Engineer: A lysine juts from one of the target's helices and meets a tyrosine and a leucine of our nanobody. The target is a LuxR-family regulatory protein from Clostridium, possibly just one domain of it.

Target sequence: MKENKELFWDATIEDVKRGFTEDEDSYKCIICEEDFTKGRIYEIDNMLFDAKKATEIHIGKKHGSTLEYLLNMNTSFTGLTEVQRELLLLISSGLSDKDIAKKLGVANSTIRNHRYKLREKEKQARMFLAIMELLSNGTNK

Starting nanobody: QVQLQESGGGLVQAGGSLRLSCAVSGITFYEYLFYWYRQAPGKQRELVAIIFRAGNTIYADSAKGRFTISRDNTKNTVYLQMDNLKPEDTAVYYCNATTRDAEYWGQGTQVTVSS

Structure prediction before any mutation:
């Protein structure tokens, strides 16, 4: 665990997905730790937003999306191969498998095989999370 | 109105460099992915490079190591730096802006590499 990234690594999955944490007085971007104070009004592109919406806009403008940020992480943290990372980036762009295959110069079956492997990885991750939750049952004080 | 305007093409000797620009208006620039495609006479249009919202890039094999795609969200402009150009790079180069539900094309800029 990196000390300078404590907010990110201690965040819940939901906070990671939306890209920010919330405390009593503020929202904080988990990627760059920029703070947005509740009760303040933020002006962005000549429009006024509350702190929560300003945080969401900040993530889009500075980081693209939380999905893109996660896909940029060192693959040792995500468990993705470079090919899997590239495929997920292309899927996130909204391209069909046919278009992805054409753009990469590979057969459609190659894309289907990679999707199968990603689904297997997701299943394994879900089983691992279930195991860890069962082991932690009754250990929270 | 959405506009993608390519510029920077022209005639260059083999081994030379060009920098293409794509000036974008009429969209919320930072929300879009941008592509460079190229099409040589008699050939299919082919991908050259992609740049994602957060700056991730993907390159076609023909472009790797020689071409660099970049974006400047403050100038609403996408660039393609092309180094060590070869005659086979001769094509019309097109800028493309894409989200999940929208796609826009520029009109293209001609790049001609003489031997």
């Amino acid at each position: 665990m990196k000390e300078n990234k404590e907010l990110f690594w201690d965040a819940t999955i939901e906070d990671v997905k939306r890209g920010f944490t919330e405390d009593e007085d503020s929202y904080k971007c988990i990627i760059c730790e920029e703070d947005f104070t509740k009760g303040r009004i933020y002006e962005i592109d000549n429009m006024l937003f509350d702190a929560k919406k300003a945080t969401e806009i900040h993530i889009g403008k500075k980081h693209g999306s939380t999905l893109e940020y996660l896909l940029n992480m060192n693959t040792s943290f995500t468990g993705l191969t470079e090919v899997q990372r590239e495929l997920l980036l292309l899927i996130s762009s909204g391209l069909s498998d046919k278009d992805i295959a054409k753009k990469l110069g590979v057969a459609n079956s190659t894309i289907r095989n990679h999707r199968y492997k990603l689904r297997e990885k997701e299943k394994q991750a879900r089983m691992f999370l279930a195991i860890m939750e069962l082991l932690s049952n009754g250990t929270n004080k | 109105q959405v506009q993608l305007q390519e510029s920077g093409g022209g005639l260059v000797q083999a081994g030379g460099s060009l920098r293409l620009s794509c000036a974008v208006s009429g969209i919320t620039f930072y929300e879009y992915l941008f592509y460079w495609y190229r099409q040589a006479p008699g050939k299919q249009r082919e991908l050259v490079a992609i740049i994602f919202r957060a700056g991730n890039t993907i390159y076609a094999d023909s472009a790797k190591g020689r071409f660099t795609i970049s974006r400047d969200n403050t100038k609403n402009t996408v660039y393609l730096q092309m180094d060590n150009l070869k005659p086979e790079d001769t094509a019309v180069y097109y800028c493309n802006a894409t989200t999940r539900d929208a796609e826009y094309w520029g009109q293209g800029t001609q790049v001609t590499v003489s031997s």

How does the rest of it sit?

Analyst: Numbering each chain sequentially, without an antibody scheme, that lysine is the target's Lys103. The nanobody's CDR2 loop lies across target Glu68, Asn72, Glu86, Leu89 and Leu90, while CDR1 reaches Gly60, Lys61 and Ser93. Every structure and effect on binding here is a model's prediction, with no assay behind it.

Engineer: The first round is Arg53→Ser. This CDR2 arginine rests on target Gly64 and holds Glu68 through both a salt bridge and a backbone hydrogen bond. What happens?

Analyst: Predicted affinity holds steady, so the baseline, our best design so far, stays the same. Serine keeps only the backbone bond. The salt bridge apparently adds little, perhaps because water competes for both charges.

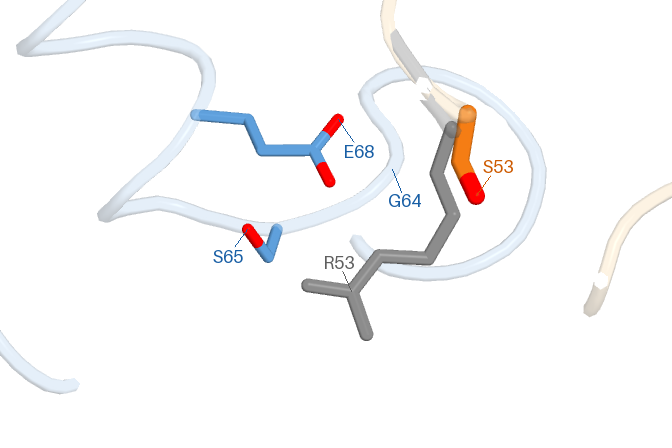
Arg53→Ser beside target Gly64 and Glu68, with the old side chain gray, the new one orange and target residues blue. Here and below, any dashes link polar atoms that lie close in one sampled model; some don't hold up in repeat predictions, and the text doesn't count them.

Engineer: What about Ile58→Met, where CDR2 leans on target Glu86 and Leu90?

Analyst: The calculation has no real preference, and isoleucine stays. Methionine retains both contacts and reaches Leu89 too. Its extra reach may be offset by the cost of ordering a more flexible chain.

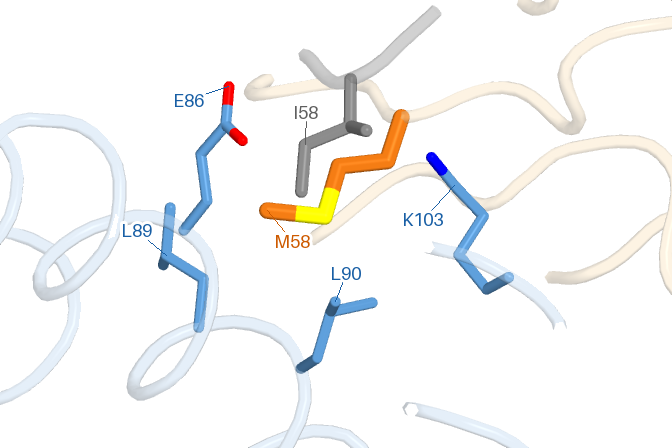
Ile58→Met near target Glu86, Leu89 and Leu90.

Engineer: Take Tyr35→Arg + Ala54→Val. Tyr35 in CDR1 lies against target Lys103, and Ala54 in CDR2 has a backbone hydrogen bond to Glu68.

Analyst: The pair is disfavored by the calculation and dropped. No reliable pose emerges, so there are no new contacts to read. Arginine beside a lysine could be repelled, but this round cannot separate the changes.

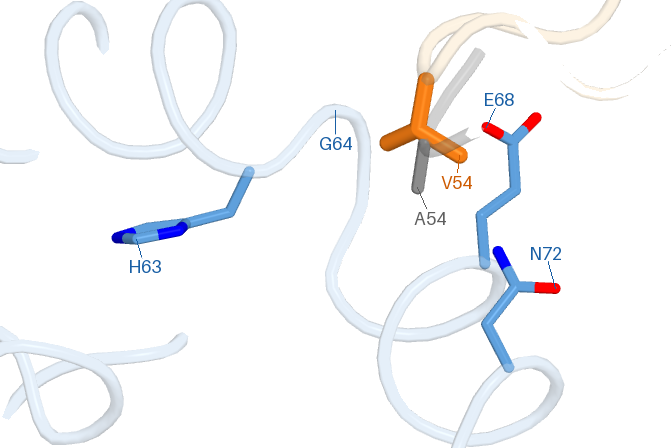
Ala54→Val, one change of the pair, near target Gly64 and Glu68.

Engineer: And Ala54→Val alone, at that same backbone link to Glu68?

Analyst: Predicted affinity is essentially unchanged, and the baseline keeps alanine. Valine trades the hydrogen bond for contact with Gly64. Since it is tolerated alone, Arg35 is the likelier source of the previous loss.

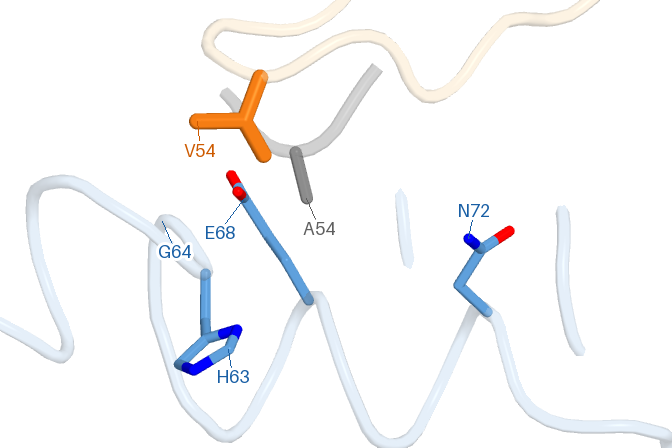
Ala54→Val among target His63, Gly64, Glu68 and Asn72.

Engineer: How about Tyr30→Glu + Ile58→Lys? The CDR1 tyrosine covers target Gly60 and Lys61, and the isoleucine sits on Glu86 and Leu90.

Analyst: Predicted affinity falls, and neither is kept. The model cannot place this variant with confidence. Each new charge has an opposite charge nearby, but both changes give up nonpolar surface, which may matter more. Either could be responsible.

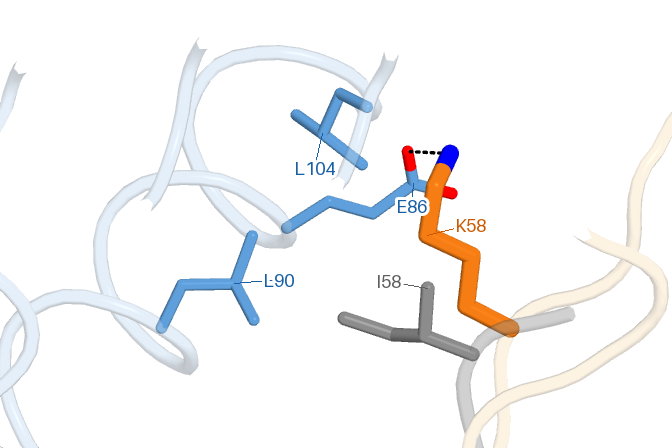
Ile58→Lys near target Glu86, Leu90 and Leu104.

Engineer: Asn56 in CDR2 hydrogen-bonds to target Asn72 and touches Leu89. What does Asn56→Lys do?

Analyst: It lowers predicted affinity, so asparagine remains. The pose is too uncertain to show contacts. A long, positive side chain may fit poorly next to the target's Leu89 and Arg85.

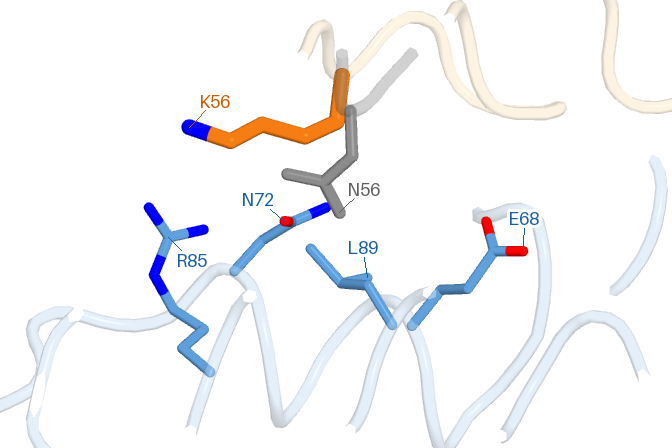
Asn56→Lys amid target Glu68, Asn72, Arg85 and Leu89.

Engineer: Consider Tyr30→Trp + Phe52→Arg. Tyr30 meets target Gly60 and Lys61, while Phe52 in CDR2 sits on Leu89 and Leu90.

Analyst: The calculation disfavors this combination, which is set aside without a dependable pose. Putting a charge against two leucines is plausibly costly, though the bulkier tryptophan could contribute as well.

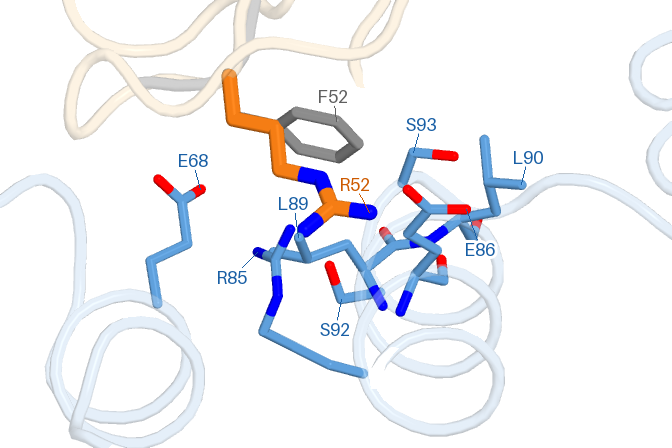
Phe52→Arg, laid onto the earlier design's pose, near target Leu89, Leu90 and Ser93.

Engineer: In CDR3, Thr99 has no consistent target contact and Arg100 only grazes Gly94. What comes of Thr99→Ser + Arg100→Asn?

Analyst: Predicted affinity stays level, as does the baseline. Ser99 makes no lasting contact either, and Asn100 just brushes Ser93. These side chains seem too peripheral to matter much.

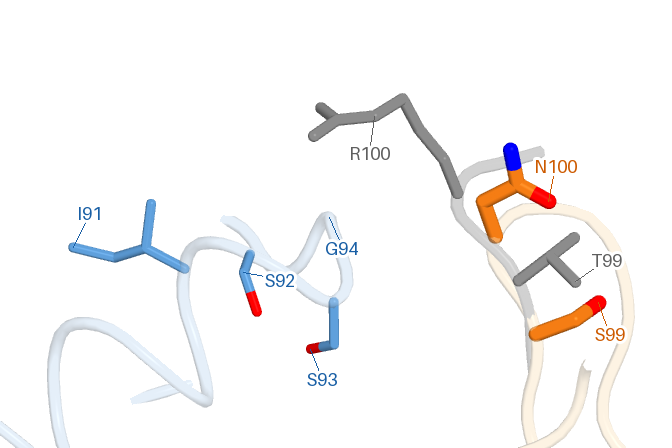
Thr99→Ser + Arg100→Asn near target Ser93 and Gly94.

Engineer: Suppose Phe52→Ile replaces the ring on target Leu89 and Leu90.

Analyst: Then predicted affinity falls, and phenylalanine stays. There is no trustworthy pose to inspect, but being hydrophobic is evidently not enough. Isoleucine is shorter and branches near the backbone, so it may not reach the leucines well.

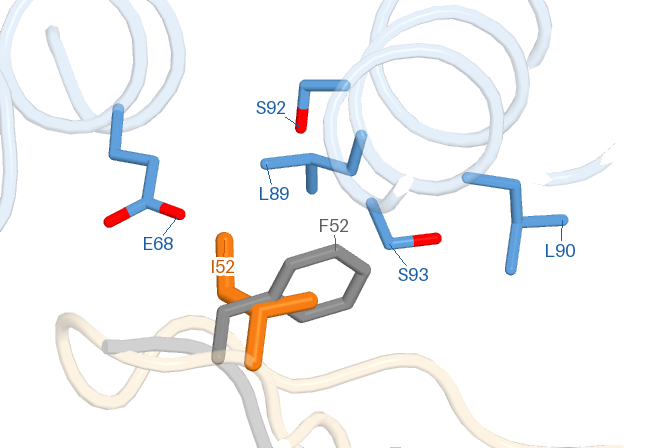
Phe52→Ile facing target Leu89 and Leu90.

Engineer: And Phe52→Met, against the same two leucines?

Analyst: That is about even in the calculation and is not adopted. Methionine contacts Leu89 but loses Leu90. Its longer, unbranched chain can probably mimic the ring's reach better than isoleucine does.

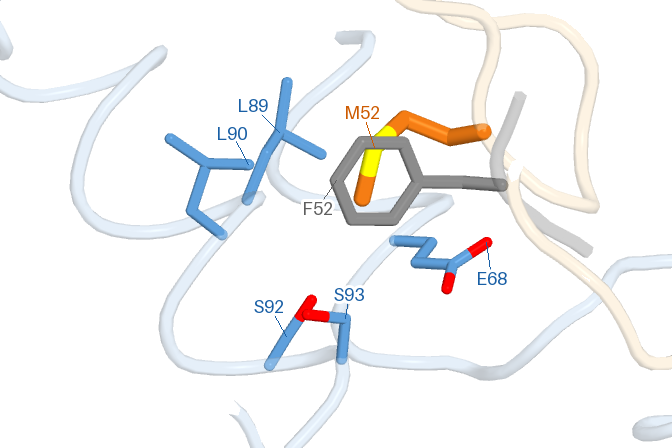
Phe52→Met facing target Leu89 and Leu90.

Engineer: What about Ala54→Gly + Asn56→Pro? Ala54 has its backbone bond to target Glu68, and Asn56 bonds to Asn72 while touching Leu89.

Analyst: Predicted affinity rises sharply, and this becomes the baseline. Gly54 preserves the bond to Glu68. Pro56 gives up the hydrogen bond and nestles against Asn72 and Leu89. Glycine allows backbone angles that alanine resists, and proline is rigid, so together they may settle the loop into a shape that suits the target. Neither appears alone, so the credit belongs to the pair.

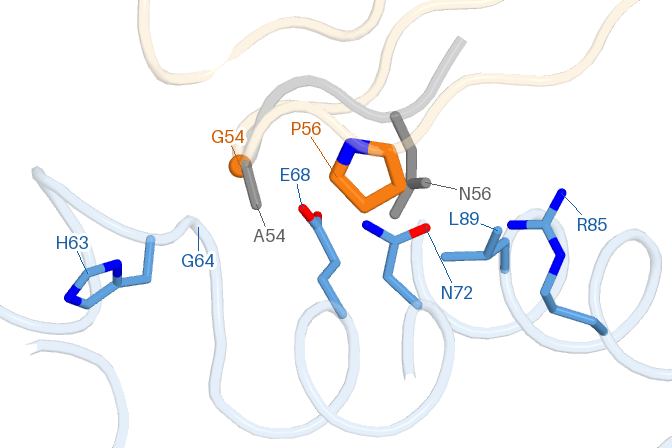
Ala54→Gly + Asn56→Pro beside target Glu68, Asn72 and Leu89.

Engineer: On that baseline, how does Phe52→Trp fare? The phenylalanine still lies on target Leu89 and Leu90.

Analyst: It is disfavored by the calculation, so Phe52 is retained. Tryptophan touches both leucines, adds Glu68 and hydrogen-bonds to the backbone of Leu89. Those contacts don't explain the loss. Possibly the larger ring strains the fit of the loop.

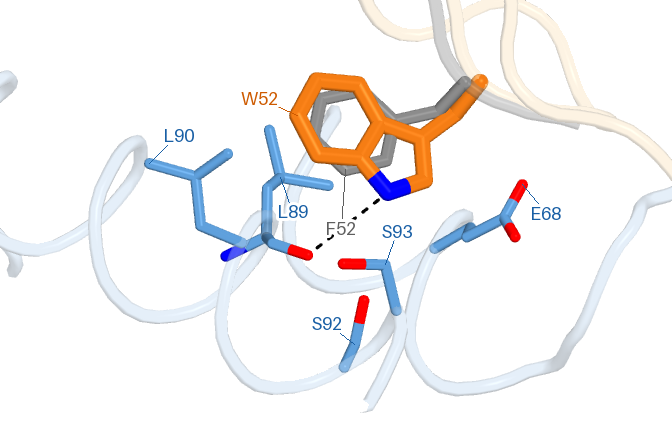
Phe52→Trp near target Glu68, Leu89 and Leu90.

Engineer: Leu33 in CDR1 presses on target Ser93. What follows from Leu33→Val?

Analyst: Predicted affinity rises, and valine joins the baseline. It hardly reaches Ser93 itself, but the nanobody's Phe52 now meets that serine, and its Thr98 comes against target Lys103. The smaller side chain may let its neighbors sit closer.

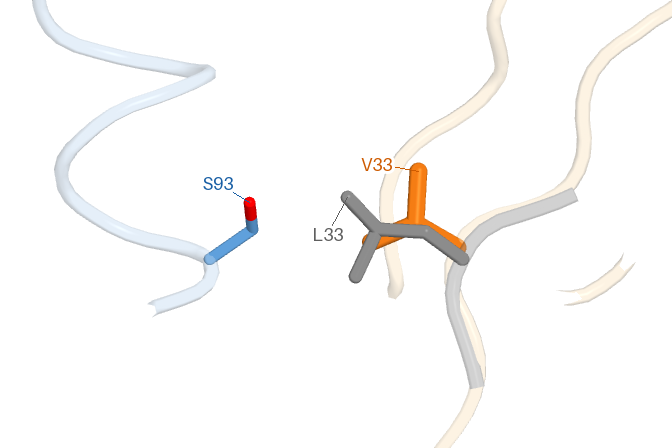
Leu33→Val opposite target Ser93.

Engineer: Take Tyr30→Phe + Pro56→Met. In this baseline, Tyr30 touches target Lys61, and Pro56 rests on Glu68, Asn72 and Leu89.

Analyst: Predicted affinity falls steeply, and both are discarded. Phe30 still touches Lys61. Met56 keeps Asn72 and Leu89 but exchanges Glu68 for Arg85. Elsewhere in CDR2, Phe52 leaves target Ser93, Arg53 no longer rests on Gly64, and Thr57 loses its backbone bond to Arg85. That pattern suggests the proline supports the whole loop, although the missing tyrosine hydroxyl cannot be ruled out.

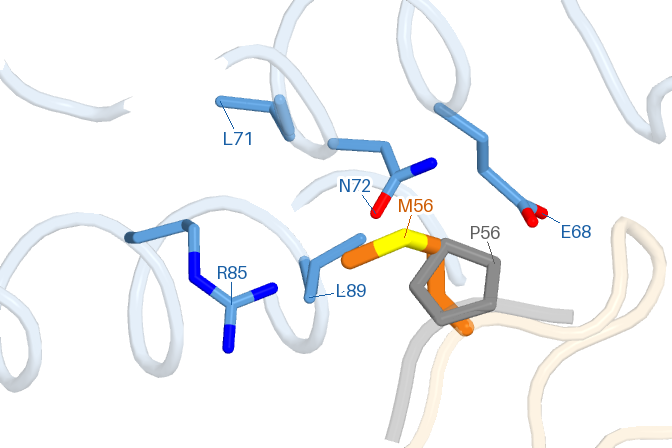
Pro56→Met among target Glu68, Asn72, Arg85 and Leu89.

Engineer: What does Tyr35→Ser do where the ring lies along target Lys103?

Analyst: The calculation disfavors it, and tyrosine stays. Ser35 hydrogen-bonds to the lysine, the nanobody's Ile50 moves against it, and Ile58 gains contact with target Leu90. However, the nanobody's Asn96 and Thr98 lose their bonds to the lysine, and Tyr37 shifts its bond from the lysine's backbone to its side chain. The ring probably positions Lys103 for these partners, a job arginine would also do poorly.

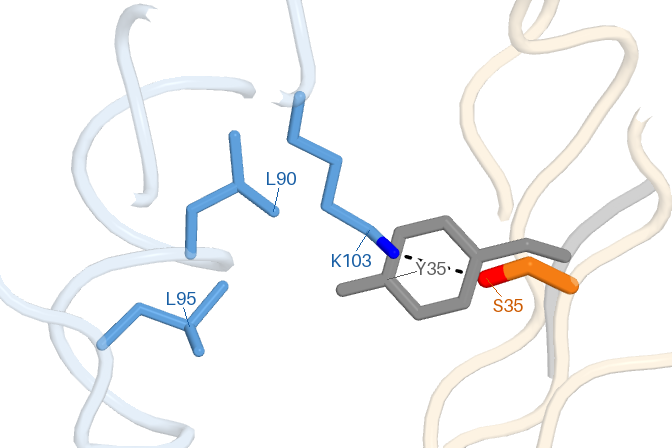
Tyr35→Ser near target Leu90, Leu95 and Lys103.

Engineer: Which design comes out best overall?

Analyst: The one carrying Leu33→Val + Ala54→Gly + Asn56→Pro. Its predicted affinity is far above that of the starting nanobody, and its interface is modelled with confidence.

Final nanobody: QVQLQESGGGLVQAGGSLRLSCAVSGITFYEYVFYWYRQAPGKQRELVAIIFRGGPTIYADSAKGRFTISRDNTKNTVYLQMDNLKPEDTAVYYCNATTRDAEYWGQGTQVTVSS

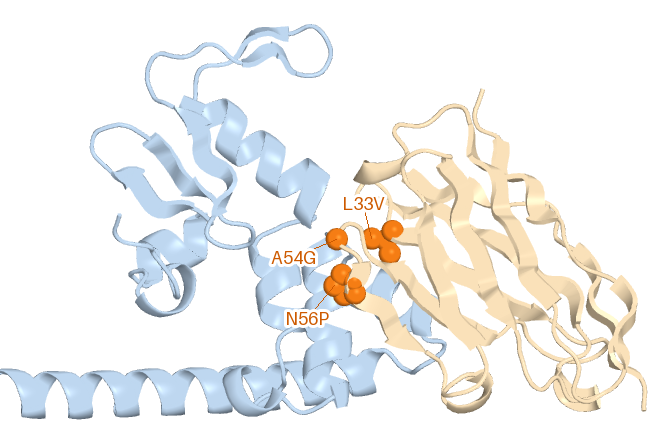
The final complex, with the target pale blue, the nanobody pale orange and the side chains that differ from the start as orange spheres.

Engineer: So what does this target want from a binder?

Analyst: The predictions favor a close fit in two areas. One is the surface from target Glu68 and Asn72 to Leu89 and Leu90, which CDR2 covers. It suits a medium-sized hydrophobic side chain at nanobody position 52, phenylalanine or possibly methionine, along with the Gly54 and Pro56 pair and isoleucine or methionine at 58. Hydrogen bonds involving backbone atoms tie Arg53 and Gly54 to target Glu68, and Thr57 to Arg85. A small valine at 33 appears to leave room for this fit.

The other is target Lys103. The predictions favor the ring of Tyr35 alongside it, with hydrogen bonds from the nanobody's Tyr37, Asn96 and Thr98 and a salt bridge from the nanobody's own Glu103. The side chains at 53, 99 and 100 look more forgiving, at least in the starting design.

The calculation argues against isoleucine or tryptophan at 52, lysine at 56 and removing the ring at 35. On weaker evidence from paired changes, it also discourages methionine at 56, charges at 52 or 58, and replacing Tyr30.